Side-chain substitutions in a nanobody directed at a bacterial DUF4329 domain

The site on this bacterial DUF4329 domain-containing protein posed a problem of mixed chemistry. Leucine, proline and methionine side chains lay among polar residues and exposed backbone, so a binder had to cover nonpolar surface without stranding hydrogen-bonding groups. All structures were generated by a model, and all effects on binding were predicted from those structures rather than measured.

Target sequence: MLAALTLIALSLLLHGPTATLPPQSEHAAALQWLARAQRLSFATDREYCGYLGRTAEGEIGFTQMQRGGHDGCTPLLPDTGLKLIASMHTHGAYDPDVPAEFPTALDIASDAREGVNGYISTPGGRLWYVDGTAQVAIQLCGLGCMPQDPAFHAGDDGPIRMTYSRAQLLRLEASH

Starting nanobody: EVQLVESGGGLVQAGGSLRLSCVASGITISGRLMAWYRQPPGNERDWVATIYGTLPTYADSVKGRFTVSRDNAKNTLYLQMNSLEPEDTATYYCWDAQAKIWGQGTLVTVSS

Backbone model:
């Protein structure tokens, strides 16, 4: 007991906590789901959202895709035995006045509060993963990975990092 | 310590091919999410391709021309680049998502 706790503490000091990436099958399923949602977002100028989870049989399942507003989307909770793993949402259509190419601090906070992880697709076609426990977002793939809004112009949001913590996003949002 | 070392860059004529290698040490690359990025002269790093397990994804500008793959026995990530164009001129970087580490980069120059 004491020796094991000491080894765990030393490992954390040497390596630090990092985001845990999702299983490959979950990542692939979210990518496919969000690719469909992206096209709807660009056609309607709205966010779309849902949950990814597992059935009692352990298979990947989804809630029904929901249409949201311009700057938010609230997925419906499942009315069956789907065990929620992650939220999914698009950041809508391209708007040069809105920094939509990375997650918001609220995106991370919401996932953390719900006890789930998250997947976010952007107008530029980036895919982000949120580790809700660590409260860190990581870019799984970049511009054009997902369908991109035909109106999209790169560079409006400044340099885009590979990772963001919730704290970093709060500071960015406070400065603009 | 985790290190990524790219190699295979060089000068090539338009229409030519090149294969980049990224040798990893300090991790076993099998199944990990890894990516290639490129930085054209005077520009920011652009995403090129990601591979997670056996699932590759590609930027539109390289789709059909570039292939990302890995050789687990050699602990090496590859980027096969075919039908090269002058716009592919850049320093190419390997990246590992879990370690959050970049390689040092390898320069590819495509002449017209």
């Amino acid at each position: 007991m004491l020796a094991a706790l000491t080894l765990i503490a030393l490992s954390l000091l040497l390596h630090g906590p990092t985001a845990t990436l999702p299983p490959q099958s979950e990542h692939a399923a979210a990518l496919q789901w969000l690719a469909r949602a992206q096209r709807l977002s660009f056609a309607t100028d709205r966010e779309y959202c849902g949950y990814l989870g597992r059935t009692a049989e352990g298979e990947i399942g989804f809630t029904q895709m929901q249409r949201g507003g311009h700057d938010g989307c609230t997925p419906l909770l499942p009315d069956t035995g789907l065990k929620l793993i992650a939220s999914m949402h698009t950041h809508g259509a391209y708007d040069p006045d809105v920094p939509a190419e990375f997650p918001t601090a609220l995106d991370i906070a919401s996932d953390a509060r719900e006890g789930v992880n998250g997947y976010i697709s952007t107008p530029g076609g980036r895919l982000w993963y949120v580790d809700g426990t660590a409260q860190v977002a990581i870019q799984l793939c970049g511009l054009g990975c997902m369908p991109q809004d035909p109106a999209f112009h790169a560079g409006d949001d400044g340099p885009i990092r590979m990772t963001y913590s919730r704290a970093q996003l709060l500071r960015l949002e406070a400065s603009h | 310590e985790v290190q990524l070392v790219e190699s295979g860059g060089g000068l090539v004529q338009a229409g030519g091919s090149l294969r980049l290698s990224c040798v990893a040490s300090g991790i076993t690359i099998s199944g990990r999410l890894m990516a290639w990025y490129r930085q054209p002269p005077g520009n920011e790093r652009d995403w090129v391709a990601t591979i997670y397990g056996t699932l590759p994804t590609y930027a539109d500008s390289v789709k059909g021309r570039f292939t990302v793959s890995r050789d687990n026995a050699k602990n090496t990530l590859y980027l096969q680049m075919n039908s090269l164009e002058p716009e592919d001129t850049a320093t190419y970087y390997c990246w590992d998502a879990q370690a959050k580490i970049w390689g040092q980069g390898t320069l590819v120059t495509v002449s017209s």

Numbering runs sequentially along each chain and follows no antibody scheme. Initially, the nanobody's CDR2 met the target helix bearing Gln24, His27 and Ala28, its Leu33 lay against target Leu21 and Leu140, and framework aromatics covered target Cys141, Cys145 and Met162. Each variant was compared with the parent sequence, meaning the best design up to that point. All substitutions were in the binder.

1. T50Q and A97I were introduced together. Thr50 in CDR2 had hydrogen-bonded to the backbone of target Leu140, while Ala97 in CDR3 had only grazed target Leu21 and Ile138. With both substitutions, predicted association improved, and the variant became the parent sequence. Gln50 lay against target Cys141, and Ile97 reached target Leu21, Ile138 and Leu140, although binder Leu33 drew away. Better nonpolar coverage may have helped, but neither substitution could be credited alone.

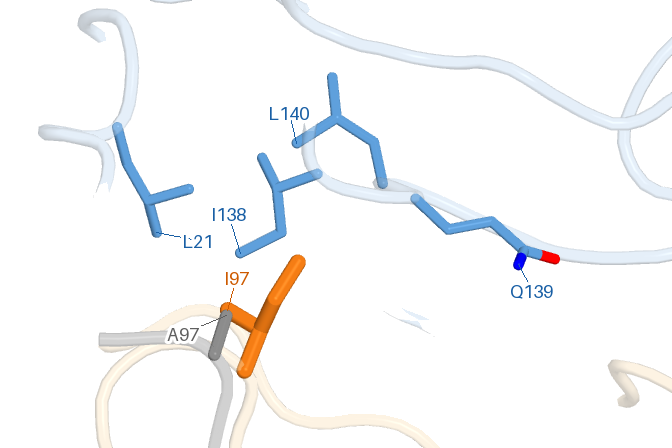
A97I, with the old side chain in gray, the new one in orange, and target Leu21, Ile138, Gln139 and Leu140 in blue. Only one of the repeated predictions is pictured each time, with dashes for its possible hydrogen bonds; a bond that most other predictions lack is treated as absent in the text.

2. L33W enlarged a CDR1 residue that now only brushed target Leu21, His27 and Leu140. The computed verdict was a severely impaired binder, and the variant was discarded. Trp33 contacted those residues and target Pro22, but binder Tyr52, Leu55 and Ile97 each lost a partner. The indole probably crowded its neighbors away from the target.

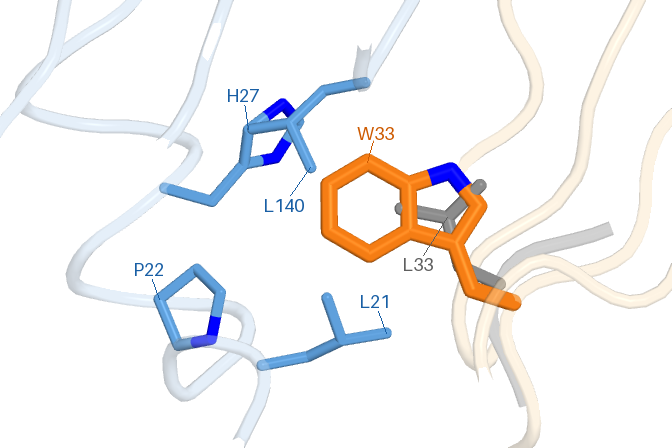
L33W beside target Leu21, Pro22, His27 and Leu140.

3. W95F and K100V altered CDR3, where Trp95 had rested on target Met162 and Lys100 had skirted target His15, Pro17, Thr18 and Thr163. In predicted binding, the parent sequence held a large advantage and was retained. Phe95 still met Met162 and Val100 made only glancing contact, while binder Tyr52 lost target Pro23 and Ile97 lost target Leu21. Responsibility could not be assigned to either substitution.

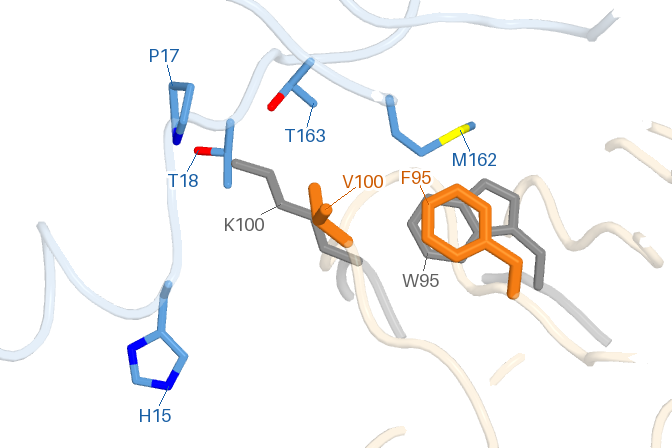
K100V and W95F with target His15, Pro17, Thr18, Met162 and Thr163.

4. K100Q changed the same loosely engaged lysine on its own. With this substitution, modelled association strengthened, and Gln100 was carried forward. It only grazed target Ile138 and Thr163, so the contacts did not explain the gain. A neutral amide may have suited this edge of the site better than a positive charge.

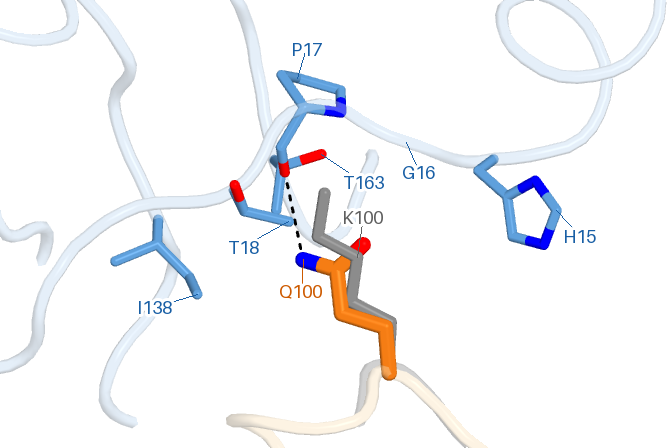
K100Q near target His15, Gly16, Pro17, Thr18, Ile138 and Thr163.

5. I97A reverted the residue that lay against target Leu21, Ile138 and Leu140. The prediction was an equivalent binder, and the parent sequence kept Ile97. Alanine scarcely reached the patch, but binder Gln98 gained a hydrogen bond to the backbone of target Leu21, and Glu44 met target Pro159. Either these compensated or the isoleucine had contributed little.

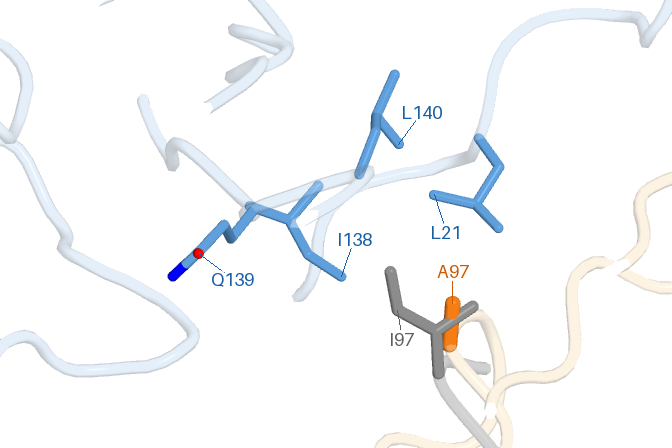
I97A with target Leu21, Ile138, Gln139 and Leu140.

6. Q50T reverted the glutamine, which in the parent sequence both touched target Cys141 and hydrogen-bonded to the backbone of target Leu140. The computed comparison strongly favored the parent, so Gln50 stayed. Thr50 kept the hydrogen bond but lost Cys141, and new contacts elsewhere, including binder Thr57 with target Cys145, did not offset the change. The longer side chain seemed to matter in this background.

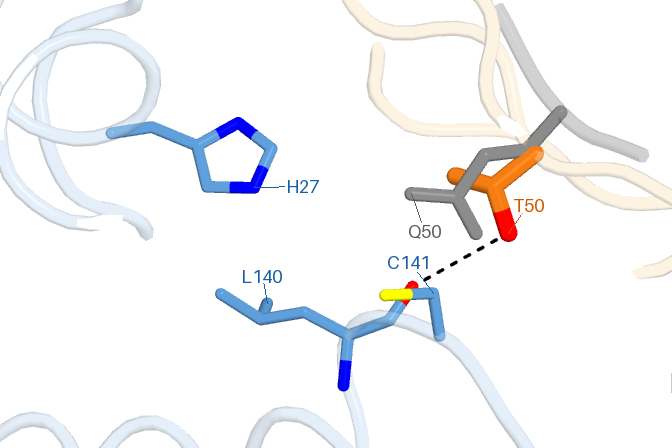
Q50T with target His27, Leu140 and Cys141.

7. I97L substituted an isomer for the isoleucine lying against target Leu21, Ile138 and Leu140. Predicted association deteriorated, and leucine was rejected. Leu97 kept the first two contacts and lost Leu140. Since alanine had been tolerated without that contact, an awkward fit of leucine's branching was a likelier cause than lost coverage.

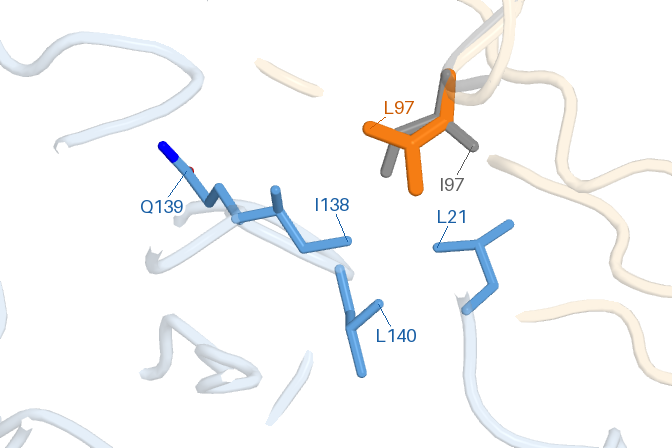
I97L with target Leu21, Ile138, Gln139 and Leu140.

8. Y52H replaced a CDR2 tyrosine that had hydrogen-bonded to the backbone of target Pro22 and lain along target Pro23, Gln24 and His27. The modelled verdict was an improved binder, which became the parent sequence. His52 preserved these interactions and added a hydrogen bond to His27, while binder Leu33 settled against target Leu21 and His27. The smaller ring, with nitrogens able to donate or accept, apparently matched the start of the helix better.

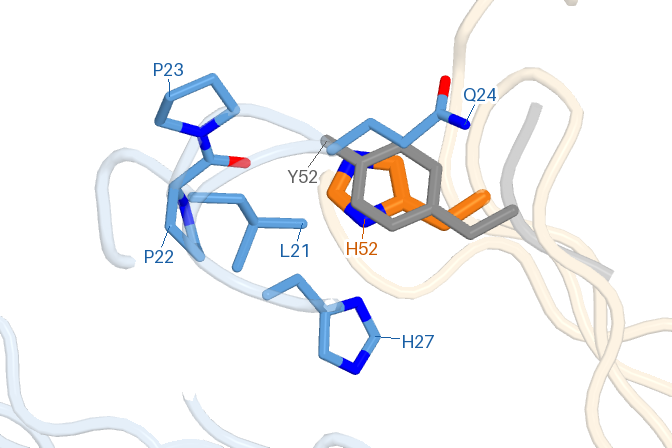
Y52H with target Leu21, Pro22, Pro23, Gln24 and His27.

9. Q98R and Q100L replaced both CDR3 glutamines. Gln98 had touched target Leu21 and hydrogen-bonded to the backbone there and at Ala19, while Gln100 had rested on target Thr163. The predicted advantage lay heavily with the parent sequence, which was kept. The binder shifted on the target, leaving Arg98 without a stable partner and Leu100 against target His15. Losing the amides may have unmoored the loop, though their effects were not separated.

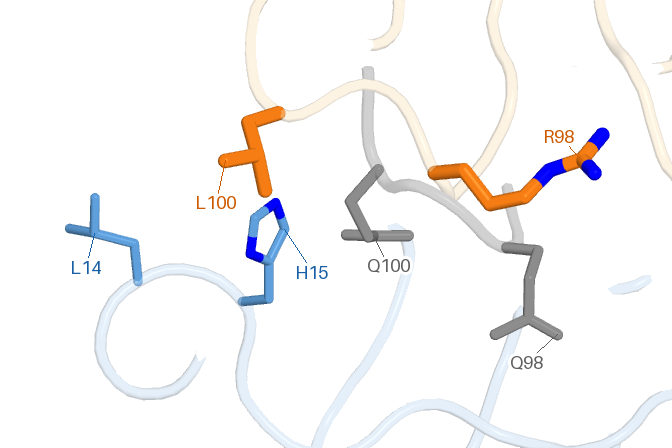
Q100L and Q98R near target Leu14 and His15, with the old binder laid onto the new pose.

10. Q50T was tested again, now alongside His52, with Gln50 still engaging target Cys141 and the backbone of target Leu140. Computed association improved, and Thr50 was adopted. It again kept only the hydrogen bond, while binder Trp47, His52 and Thr57 gained contact with target Leu143, Pro22 and Cys145, respectively. The two backgrounds differed only at position 52, suggesting that histidine allowed CDR2 to seat in a way that suited the shorter residue.

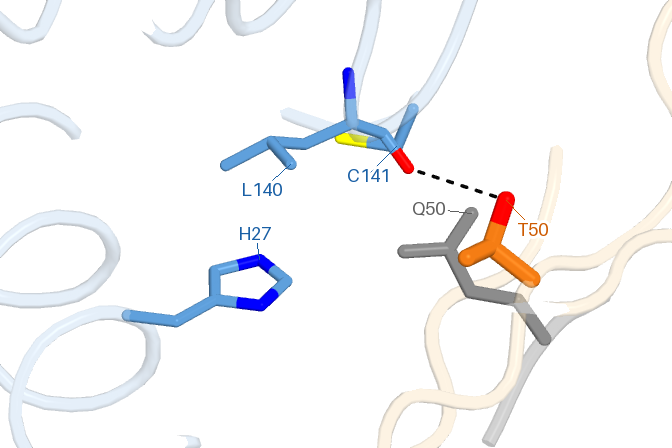
Q50T with target His27, Leu140 and Cys141.

11. H52K replaced the histidine that lay along target Pro22, Gln24 and His27 and hydrogen-bonded to His27 and the Pro22 backbone. The prediction was a much poorer binder, and His52 was retained. No reliable binding arrangement emerged, so new contacts could not be assigned. A flexible, charged chain presumably could not supply the flat surface that both tyrosine and histidine had offered.

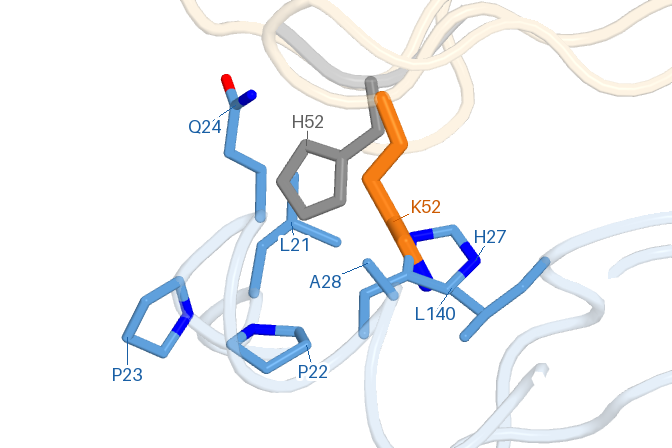
H52K laid onto the earlier design's pose, with target Leu21, Pro22, Gln24 and His27 among the residues drawn.

12. L33F was combined with T54K. Leu33 had contacted target Leu21 and Leu140, and Thr54 in CDR2 had hydrogen-bonded to target Gln24 through both backbone and side chain. Modelled binding favored the parent sequence, which remained in place. Phe33 kept the leucine's partners, but Lys54 retained only the backbone bond, and binder His52 lost contact with Gln24. Either the missing hydroxyl or the added bulk could have been responsible.

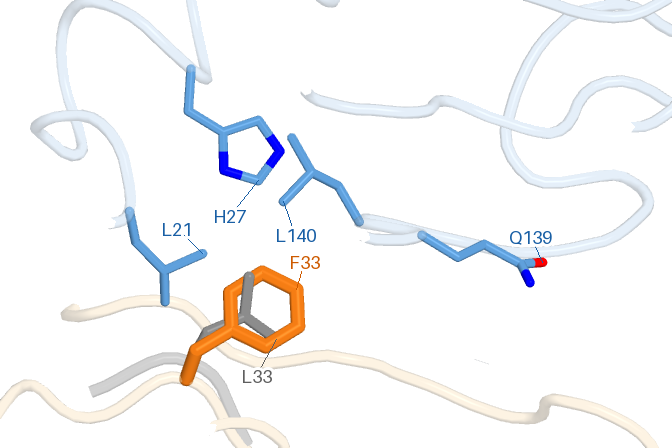
L33F with target Leu21, His27, Gln139 and Leu140.

13. A59R was paired with W95V. Ala59 in CDR2 had lain at the fringe of target Leu143 and Gly144, and Trp95 against target Met162. With these substitutions, predicted association improved, and both were carried forward. Arg59 remained peripheral and Val95 still met Met162, while binder Leu33, Thr50 and His52 gained contact with target Ile138, Leu140 and Leu21, respectively. Removing the indole may have allowed a closer approach, although this was not tested alone.

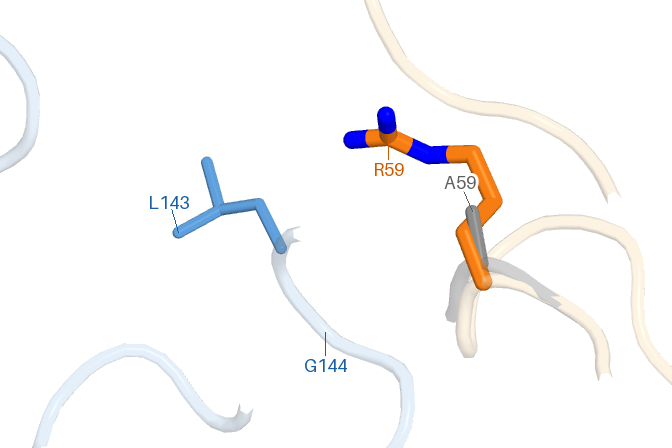
A59R beside target Leu143 and Gly144.

14. L33T and Q98R were made together. Leu33 had spanned target Leu21, Ile138 and Leu140, and Gln98 had touched Leu21. The computed verdict was an impaired binder, and neither substitution was kept. Both new residues contacted Leu21, but Thr33 no longer reached Ile138 or Leu140, and several CDR2 contacts lapsed. A short, polar residue plausibly underfilled this hydrophobic patch, though arginine may have shared the cost.

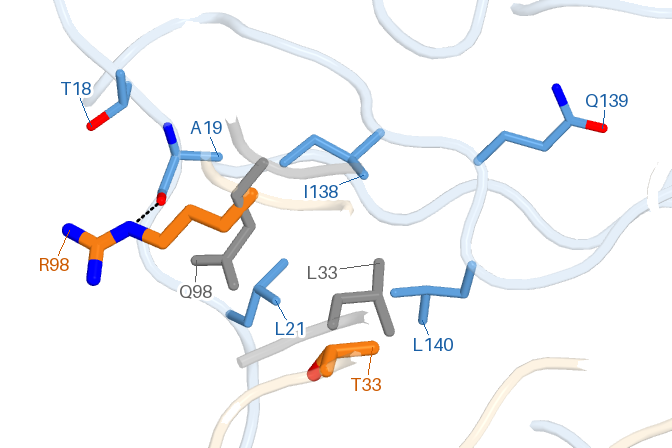
Q98R and L33T with target Thr18, Ala19, Leu21, Ile138, Gln139 and Leu140.

15. L55F enlarged a CDR2 residue resting on target His27 and Ala28. The predicted comparison was a tie, so the parent sequence stood. Phe55 extended along the helix to target Leu31, while binder Thr57 lost target Cys141. There appeared to be room for a ring, but no net benefit.

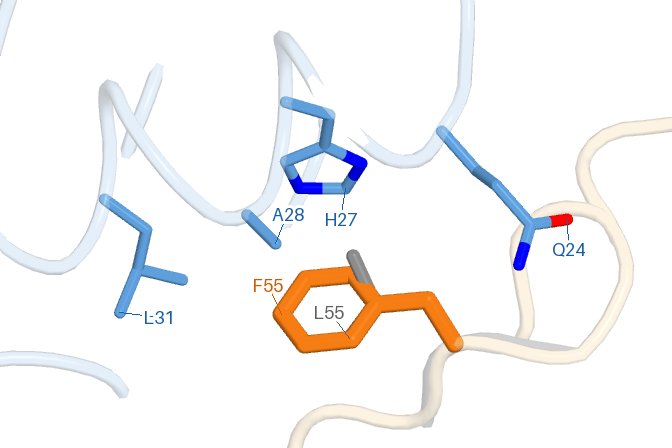
L55F with target Gln24, His27, Ala28 and Leu31.

16. I97F replaced the isoleucine, which by now contacted target Ile138 and Met162. Modelled association weakened, and Ile97 stayed. Phe97 kept both partners and added target Gln139, but binder Gln100 lost target Thr163. As with leucine, the position seemed sensitive to shape, and the ring may have displaced neighboring CDR3 residues.

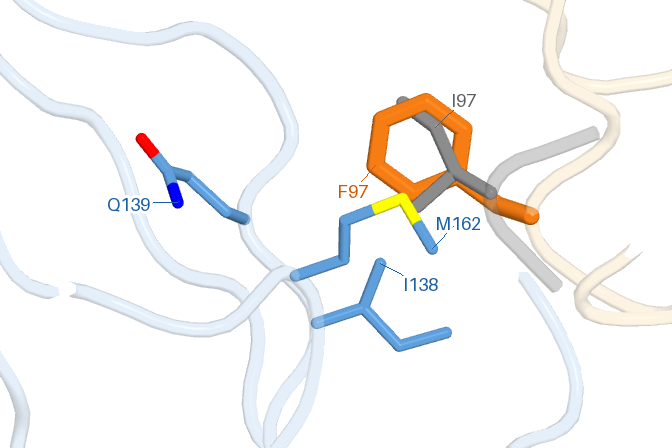
I97F with target Ile138, Gln139 and Met162.

17. L33I and H52P changed the leucine covering target Leu21, Ile138 and Leu140 and the histidine hydrogen-bonded to target Pro22 and His27. The predicted verdict was a greatly impaired binder, which was set aside. The variant could not be placed on the target with confidence. Proline lacks the imidazole's hydrogen-bonding groups and constrains the backbone, making it the likelier cause, but the isoleucine was not examined separately.

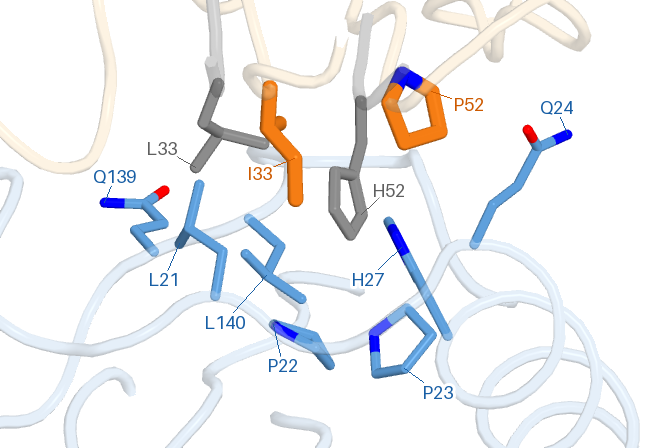
H52P and L33I, with target Leu21, Pro22, His27 and Leu140 among the residues drawn.

18. R59S shortened the arginine at the margin of target Leu143 and Gly144. Computed association held, and the parent sequence kept Arg59. Ser59 was equally peripheral, while binder Lys63 gained a hydrogen bond to the backbone of target Cys145, and Gln98 met target Ile138. Arginine's dispensability pointed indirectly to W95V as the source of the gain in variant 13.

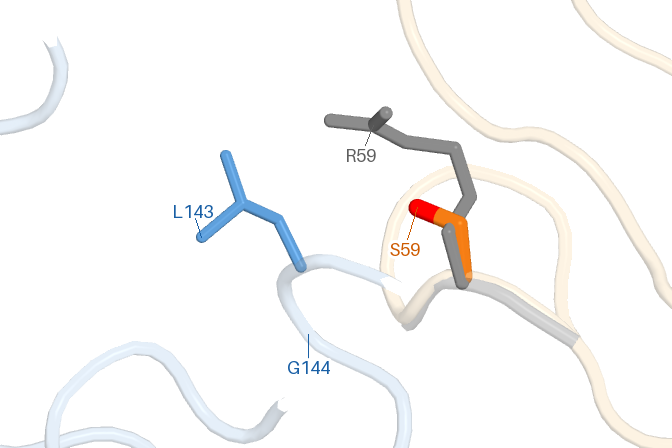
R59S beside target Leu143 and Gly144.

The best design overall was variant 13, which differed from the start by Y52H, A59R, W95V, A97I and K100Q. It was predicted to bind far better than the starting nanobody, and its interface was modelled with confidence.

Final sequence: EVQLVESGGGLVQAGGSLRLSCVASGITISGRLMAWYRQPPGNERDWVATIHGTLPTYRDSVKGRFTVSRDNAKNTLYLQMNSLEPEDTATYYCVDIQAQIWGQGTLVTVSS

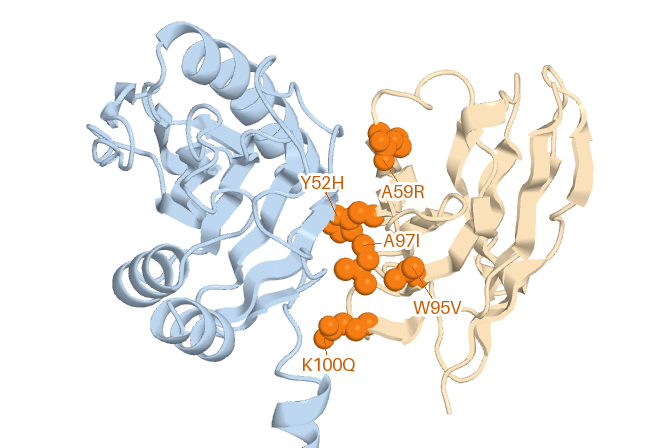
The final complex, with the target in pale blue, the binder in pale orange, and side chains that differ from the start as orange spheres.

Taken together, the predictions favored moderately sized aliphatic residues over the target's nonpolar center. Binder Leu33 covered target Leu21, Ile138 and Leu140, and Ile97 met target Ile138 and Met162, although alanine had been tolerated at 97 in an earlier background. Binder Val95 also lay against Met162, as did framework Tyr37 and Trp102, while framework Trp47 covered target Cys141 and Cys145; these framework residues were never varied.

For the polar groups, the predictions favored compact, neutral hydrogen-bonding partners. Binder His52 engaged target His27 and the Pro22 backbone, Thr54 paired with target Gln24, and Thr50 met the backbone of target Leu140, being preferred to glutamine only alongside His52. Binder Gln100 was preferred to lysine and, in the final model, hydrogen-bonded to target Arg161, Thr163 and the His15 backbone. Positions 55 and 59 accepted the alternatives tried. The predictions disfavored tryptophan at 33, lysine at 52, and leucine or phenylalanine at 97, with proline at 52 and arginine at 98 suspect only from paired substitutions. Enlarging a side chain to touch more of the target was not, in itself, a route to better predicted binding.